The target is a GyrI-like small molecule binding domain-containing protein from Enterococcus. Its site is a largely helical surface, bordered by loop residues and a strand.

Target sequence: MFEPTKPRHSDVPFDVVPEHMQQEIWHMIFMRPMKGLPLTSPQRFHFFKNKIAGTLSVVYSQSDPYFSDGITAPYVEAYKDIEFPKAMYVYDDGNELLMTLDEKPV

The binder is a nanobody (VHH), starting from: QVQLQESGGGLVQAGGSLRLSCAASGSIDSLDPMGWYRQAPGKEREFVAAIMYSGRADYADSVKGRFTISRDNAKNTVYLQMNSLKPEDTAVYYCAVLRYRGGLTFYWGQGTQVTVSS

Folding the sequences together gives this model.
């Protein structure tokens, strides 16, 4: 279950994933119902920063129904020194939508 | 309530361009996507493109590279620039907003006809 009308909450510090990036991740999730695509818990985001190429890759996925979308783009100067986490998740925890670094049991 | 008014449709030759506009009135949250759908005779209404308040956009595969969605947040207006038009793009184009707050609700415009002749 993933009810997009629930209140949003993030426990991810802005020095781990910048506020602008967290906002863009919410936008990626909330764009999907516009396309008639179902949301399930959790929404998964995997980060890869390539310092040689100067790019950040974000792979957005969901298990059932499955999808996986990768986006790679040059990162802005403000992200040059940021060490992104390996993964980040958005759960429907029953009361709210929670953005977190903690992978929860299924 | 959200009210939507489309404009810019018409008849155009294949390979041509059109720009659609959709002005929205009422309160729209930054997480409420706005976009365009189209419906050809005898077909289901299909997604064309959508854009978030931030400028993040997404497109149907059939229009990627040819159509560009944009928005002017000060005017609460969304645009669809349609280039390299094909007869298969012929449809009524509808502006839409999906509002999350207060329930999940689509608001639709009246539609504007786009006809692409070969």
């Amino acid at each position: 279950m993933f009810e997009p009308t629930k209140p949003r909450h993030s426990d991810v510090p802005f020095d781990v994933v910048p506020e602008h990036m967290q906002q863009e991740i919410w936008h990626m999730i909330f764009m999907r119902p516009m396309k008639g695509l179902p949301l399930t818990s959790p929404q998964r985001f995997h980060f890869f920063k390539n310092k040689i190429a100067g790019t950040l890759s974000v792979v957005y996925s969901q298990s059932d129904p499955y999808f996986s979308d990768g986006i790679t783009a040059p990162y802005v100067e403000a992200y040059k020194d940021i060490e992104f986490p390996k993964a980040m998740y958005v759960y429907d925890d029953g009361n709210e939508l929670l953005m977190t670094l903690d992978e929860k049991p299924v | 309530q959200v009210q939507l008014q489309e404009s810019g449709g018409g008849l155009v030759q294949a390979g041509g361009s059109l720009r659609l506009s959709c002005a929205a009135s009422g309160s729209i949250d930054s997480l409420d996507p706005m976009g365009w759908y189209r419906q050809a005779p005898g077909k289901e209404r299909e997604f064309v493109a959508a854009i978030m308040y931030s400028g993040r956009a997404d497109y149907a595969d059939s229009v990627k590279g040819r159509f560009t969605i944009s928005r002017d947040n000060a005017k609460n207006t969304v645009y669809l620039q349609m280039n390299s038009l094909k007869p298969e793009d012929t449809a009524v184009y509808y502006c839409a907003v999906l509002r999350y707050r207060g329930g999940l609700t689509f608001y639709w415009g009246q539609g504007t006809q786009v006809t692409v002749s070969s």

Residues are numbered sequentially along each chain, not by an antibody scheme, and every swap is in the binder. All structures and outcomes are computed predictions, untested by experiment. Each trial modifies the parent, meaning the best design so far.

## Trial 1: L31M

Leu31 in CDR1 rests against the target's Arg8, His27 and Phe30. What does L31M do?

Predicted affinity decreases sharply, and the binder cannot be placed reliably. Branched leucine probably fits here better than slender, flexible methionine.

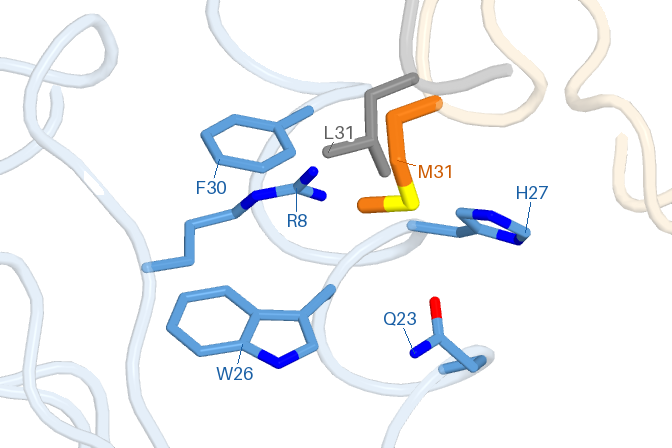
L31M near target Arg8, His27 and Phe30, with the old side chain gray, the new one orange and target residues blue. The close-ups each come from a single predicted structure, whose polar contacts are dashed; the text counts only contacts that most of the models share.

## Trial 2: Y100W

Tyr100 in CDR3 contacts the target's Pro4, Phe30 and Pro33 and hydrogen-bonds to the Phe30 backbone. How does Y100W fare?

It underperforms badly in silico, with no dependable binding mode. Tryptophan may be too bulky, and it lacks tyrosine's hydroxyl.

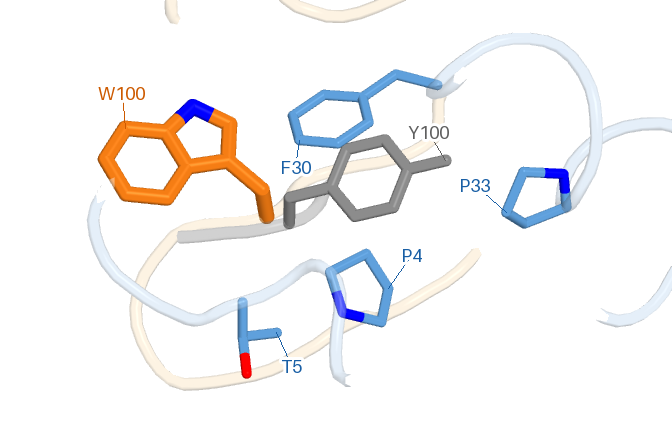
Y100W laid onto the parent's pose, near target Pro4, Phe30 and Pro33.

## Trial 3: P33V

The binder's Pro33, in CDR1, lies against target Met34. What follows from P33V?

A predicted loss follows, and the pose becomes uncertain. Valine is also nonpolar, so proline's ring may matter for shaping the loop.

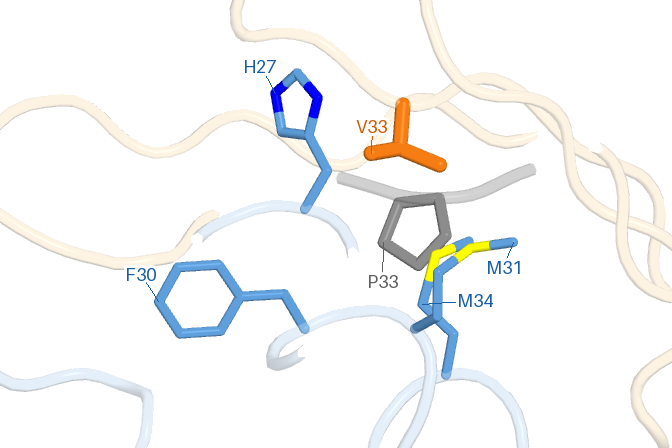
P33V near target Phe30, Met31 and Met34.

## Trial 4: R56Y

Arg56 in CDR2 forms a salt bridge with target Glu24 and lies along His27 and Met28. What does R56Y bring?

Predicted affinity increases, and this design becomes the parent. Tyr56 gives up the salt bridge but touches target His27, Met28 and now Met31. The binder's Met52 also reaches target Phe30, and its Asp58 reaches Met31. An aromatic ring probably suits this methionine-rich patch better than a charge.

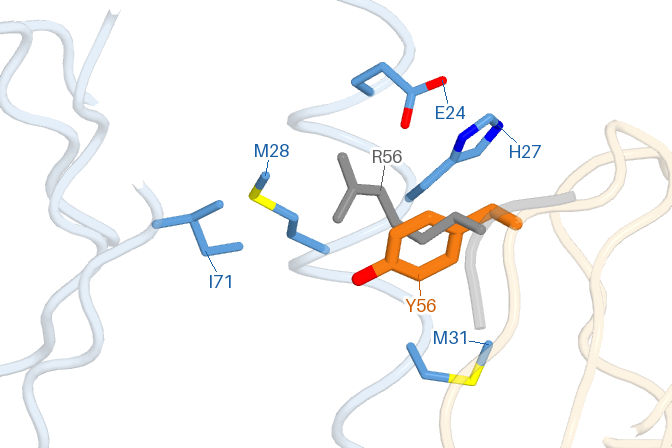
R56Y among target Glu24, His27, Met28 and Met31.

## Trial 5: S54T

Ser54 in CDR2 hydrogen-bonds to target His27. How does S54T compare?

It is predicted to be neutral, so the parent stays. Thr54 keeps the bond and adds packing against His27, while binder Met52 and Asp58 lose their new contacts. These changes may cancel.

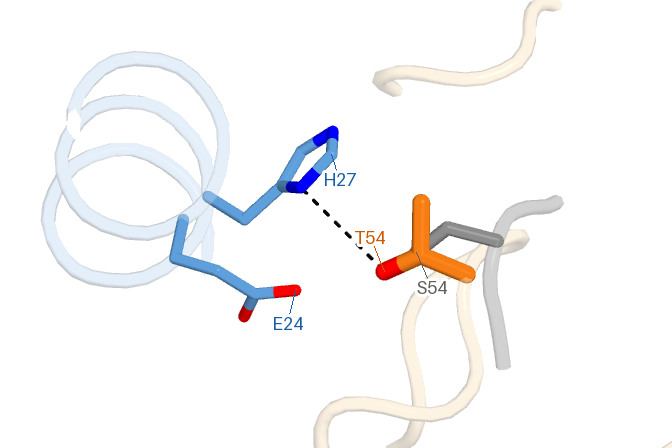
S54T beside target Glu24 and His27.

## Trial 6: G35R

Gly35 in CDR1 only grazes target Met34. What happens with G35R?

The predicted loss is large, and no credible pose emerges. There is probably no room for a long, charged side chain.

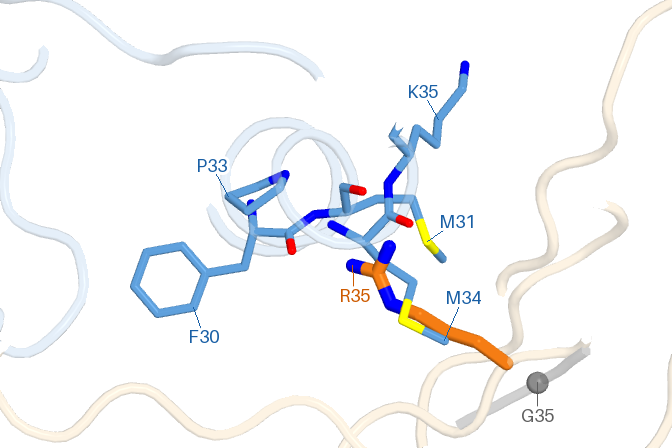
G35R laid onto the parent's pose, near target Pro33, Met34 and Lys35.

## Trial 7: Y100N

The binder's Tyr100 spans target Pro4, Phe30 and Pro33, with a hydrogen bond to the Phe30 backbone. What does Y100N do?

Predicted affinity decreases. Asn100 merely brushes target Pro4, Arg8 and Phe30, the hydrogen bond disappears, and binder Leu31 loses contact with Phe30. Asparagine seems too short to replace the ring.

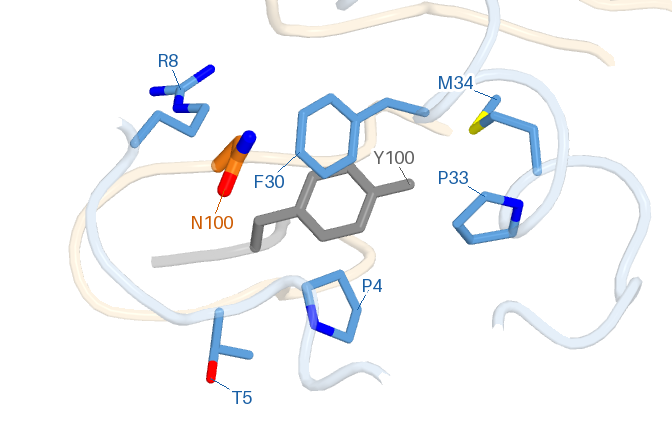
Y100N near target Pro4, Arg8, Phe30 and Pro33.

## Trial 8: P33E

In CDR1, Pro33 meets target Met34. How does P33E fare?

It is predicted to be strongly deleterious, leaving the binder's placement unresolved. Beyond removing the ring, it probably puts a charge against a nonpolar surface.

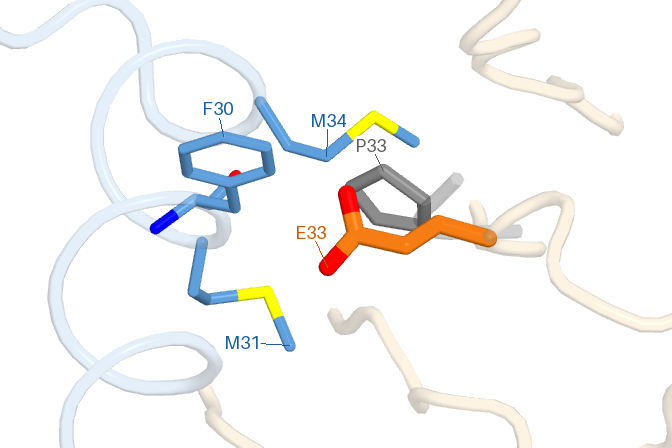
P33E laid onto the parent's pose, near target Phe30, Met31 and Met34.

## Trial 9: F106W

Phe106 in CDR3 leans on target Met34. What comes of F106W?

The variant outperforms the parent in silico and replaces it, carrying R56Y along. Trp106 still contacts only Met34. Its broader ring may cover the methionine better, though the contacts alone do not explain the gain.

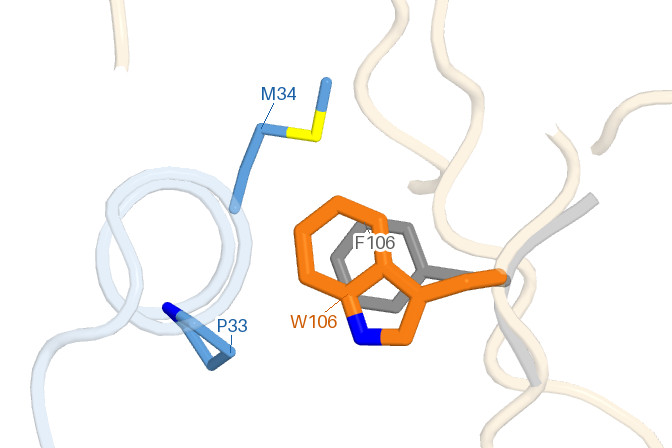
F106W beside target Pro33 and Met34.

## Trial 10: G35P

The binder's Gly35 has only glancing contact with target Met34. What is the effect of G35P?

Predicted affinity decreases steeply, with no trustworthy pose. Since arginine also fares poorly, this position may need glycine's small size or backbone freedom.

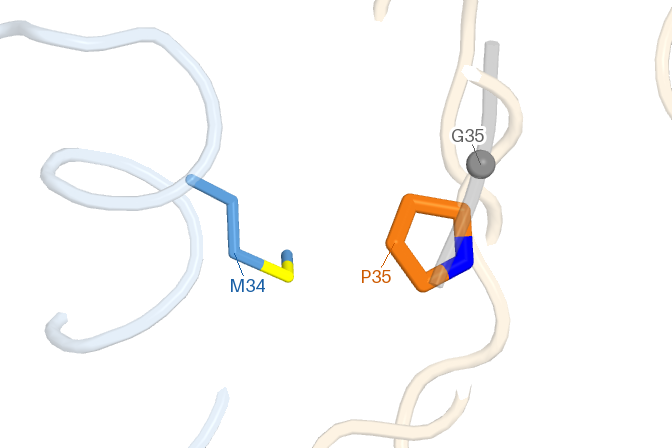
G35P beside target Met34.

## Trial 11: Y100V

Binder Tyr100 covers target Pro4, Phe30 and Pro33 and bonds to the Phe30 backbone. How does Y100V compare?

It brings a large predicted loss and no settled pose. Nonpolar character alone seems insufficient: all three replacements point to tyrosine's combination of reach, ring and hydroxyl.

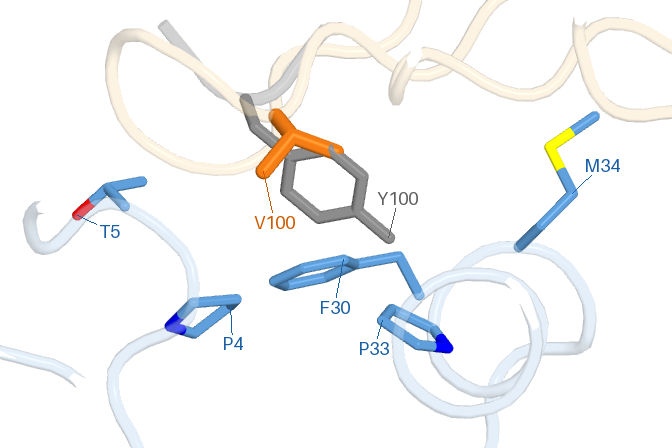
Y100V near target Pro4, Phe30 and Pro33.

## Trial 12: Y56F

Tyr56 in CDR2 sits against target His27, Met28 and Met31. What does Y56F change?

Predicted affinity is about the same, and the parent keeps tyrosine. Phe56 touches the same residues, suggesting that the ring matters here and the hydroxyl adds little.

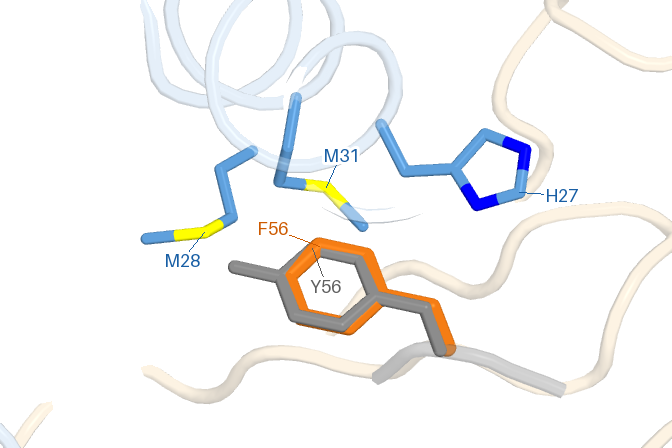
Y56F beside target His27, Met28 and Met31.

## Trial 13: S54P

The binder's Ser54 shares a hydrogen bond with target His27. What follows from S54P?

The design underperforms by a wide margin in silico. Pro54 makes no lasting target contact, binder Phe47 loses target Met34, and binder Asp58 loses target Met31. Proline lacks the hydroxyl that serine and threonine share, and may also distort CDR2.

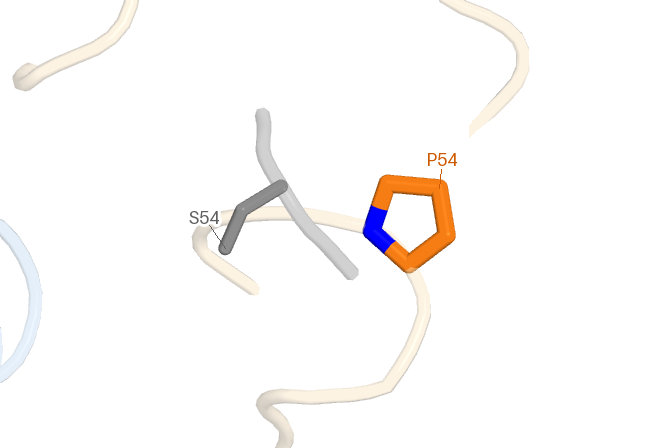
S54P with the parent laid onto the new pose and no target residue close enough to draw.

## Trial 14: A50T

Ala50 in CDR2 nestles against target Met31 and Met34. How does A50T fare?

It is predicted to be deleterious. Thr50 touches both methionines, but binder Asp58 loses Met31. A larger, partly polar side chain may crowd this spot.

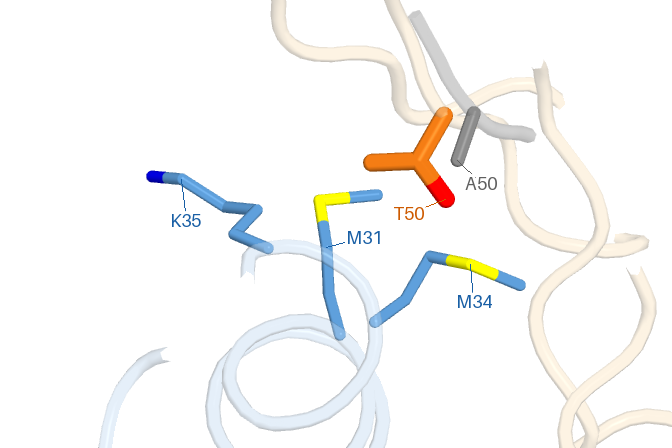
A50T near target Met31, Met34 and Lys35.

## Trial 15: L98Y

Leu98 in CDR3 contacts the target's Pro33 and Met34. What does L98Y do?

Predicted affinity decreases greatly. Tyr98 keeps only Pro33. Binder Tyr37 gains packing against target Met34, while binder Asp58 loses Met31. The large ring probably cannot settle where leucine does.

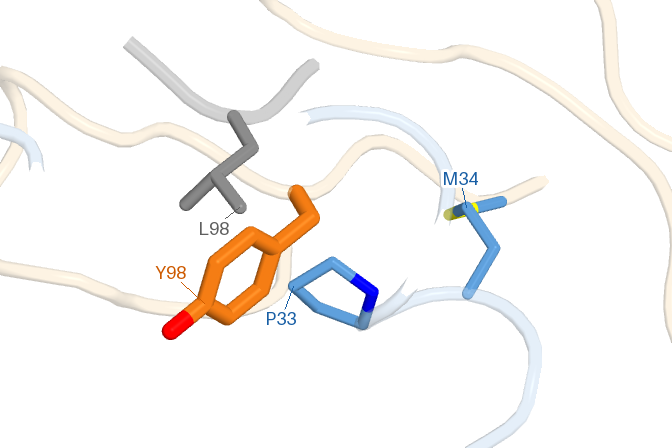
L98Y beside target Pro33 and Met34.

## Trial 16: L98V

With binder Leu98 bridging target Pro33 and Met34, what comes of L98V?

A large predicted loss results. Val98 keeps only Met34, and binder Asp58 again loses target Met31. Valine appears too short, so leucine's size and shape probably both count.

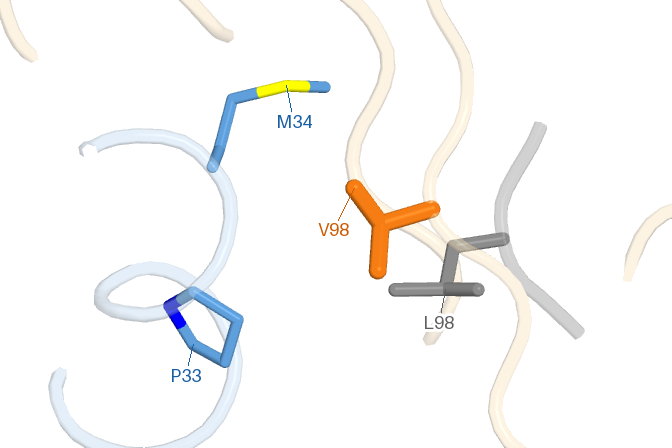
L98V beside target Pro33 and Met34.

## Trial 17: S30A

Ser30 in CDR1 makes no persistent contact with the target. What is the effect of S30A?

The swap is predicted to be neutral and is not kept. Ala30 also stays clear of the target, which likely explains the indifference.

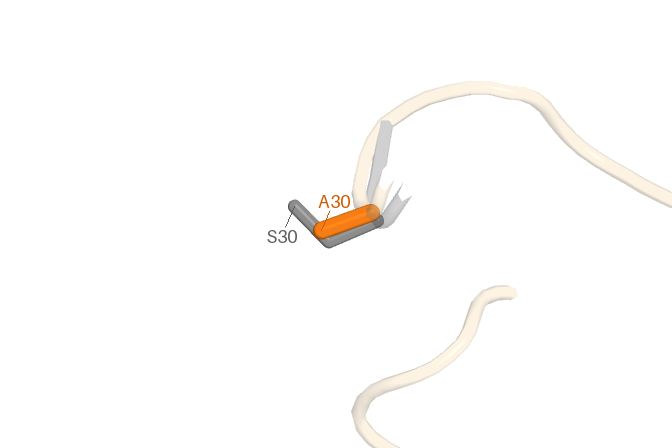
S30A, with no target residue close enough to draw.

## The resulting design

The best design carries R56Y and F106W. It far outperforms the start in silico, with moderate confidence in its modelled interface.

Final sequence: QVQLQESGGGLVQAGGSLRLSCAASGSIDSLDPMGWYRQAPGKEREFVAAIMYSGYADYADSVKGRFTISRDNAKNTVYLQMNSLKPEDTAVYYCAVLRYRGGLTWYWGQGTQVTVSS

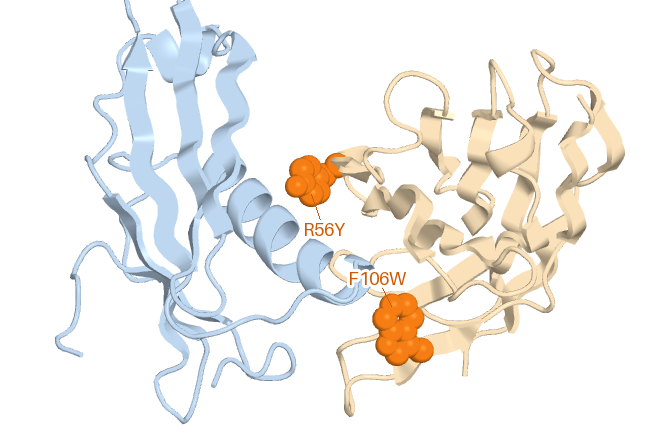
The final complex, with the target pale blue, the binder pale orange and the R56Y and F106W side chains as orange spheres.

## What this target wants

The predictions favor closely fitted nonpolar side chains around target Met34, supplied by the binder's Pro33, Phe47, Ala50, Leu98 and Trp106, with tryptophan preferred over phenylalanine at 106. Over target His27, Met28 and Met31, they favor an aromatic ring at binder position 56, either tyrosine or phenylalanine. Around target Phe30, they favor keeping binder Leu31 and Tyr100.

Polar contacts complete the modelled interface. A small hydroxyl-bearing residue at binder position 54 bonds to target His27. Binder Tyr37 bonds to the target's Met34 backbone and binder Asp58 pairs with target Lys35, although no swap tests either.

The predictions disfavor replacing the binder's Pro33 or Gly35, enlarging Ala50, resizing Leu98 or putting proline at 54. Even chemically similar swaps such as L31M and Y100W carry large predicted losses, which suggests that shape matters here as much as side-chain class.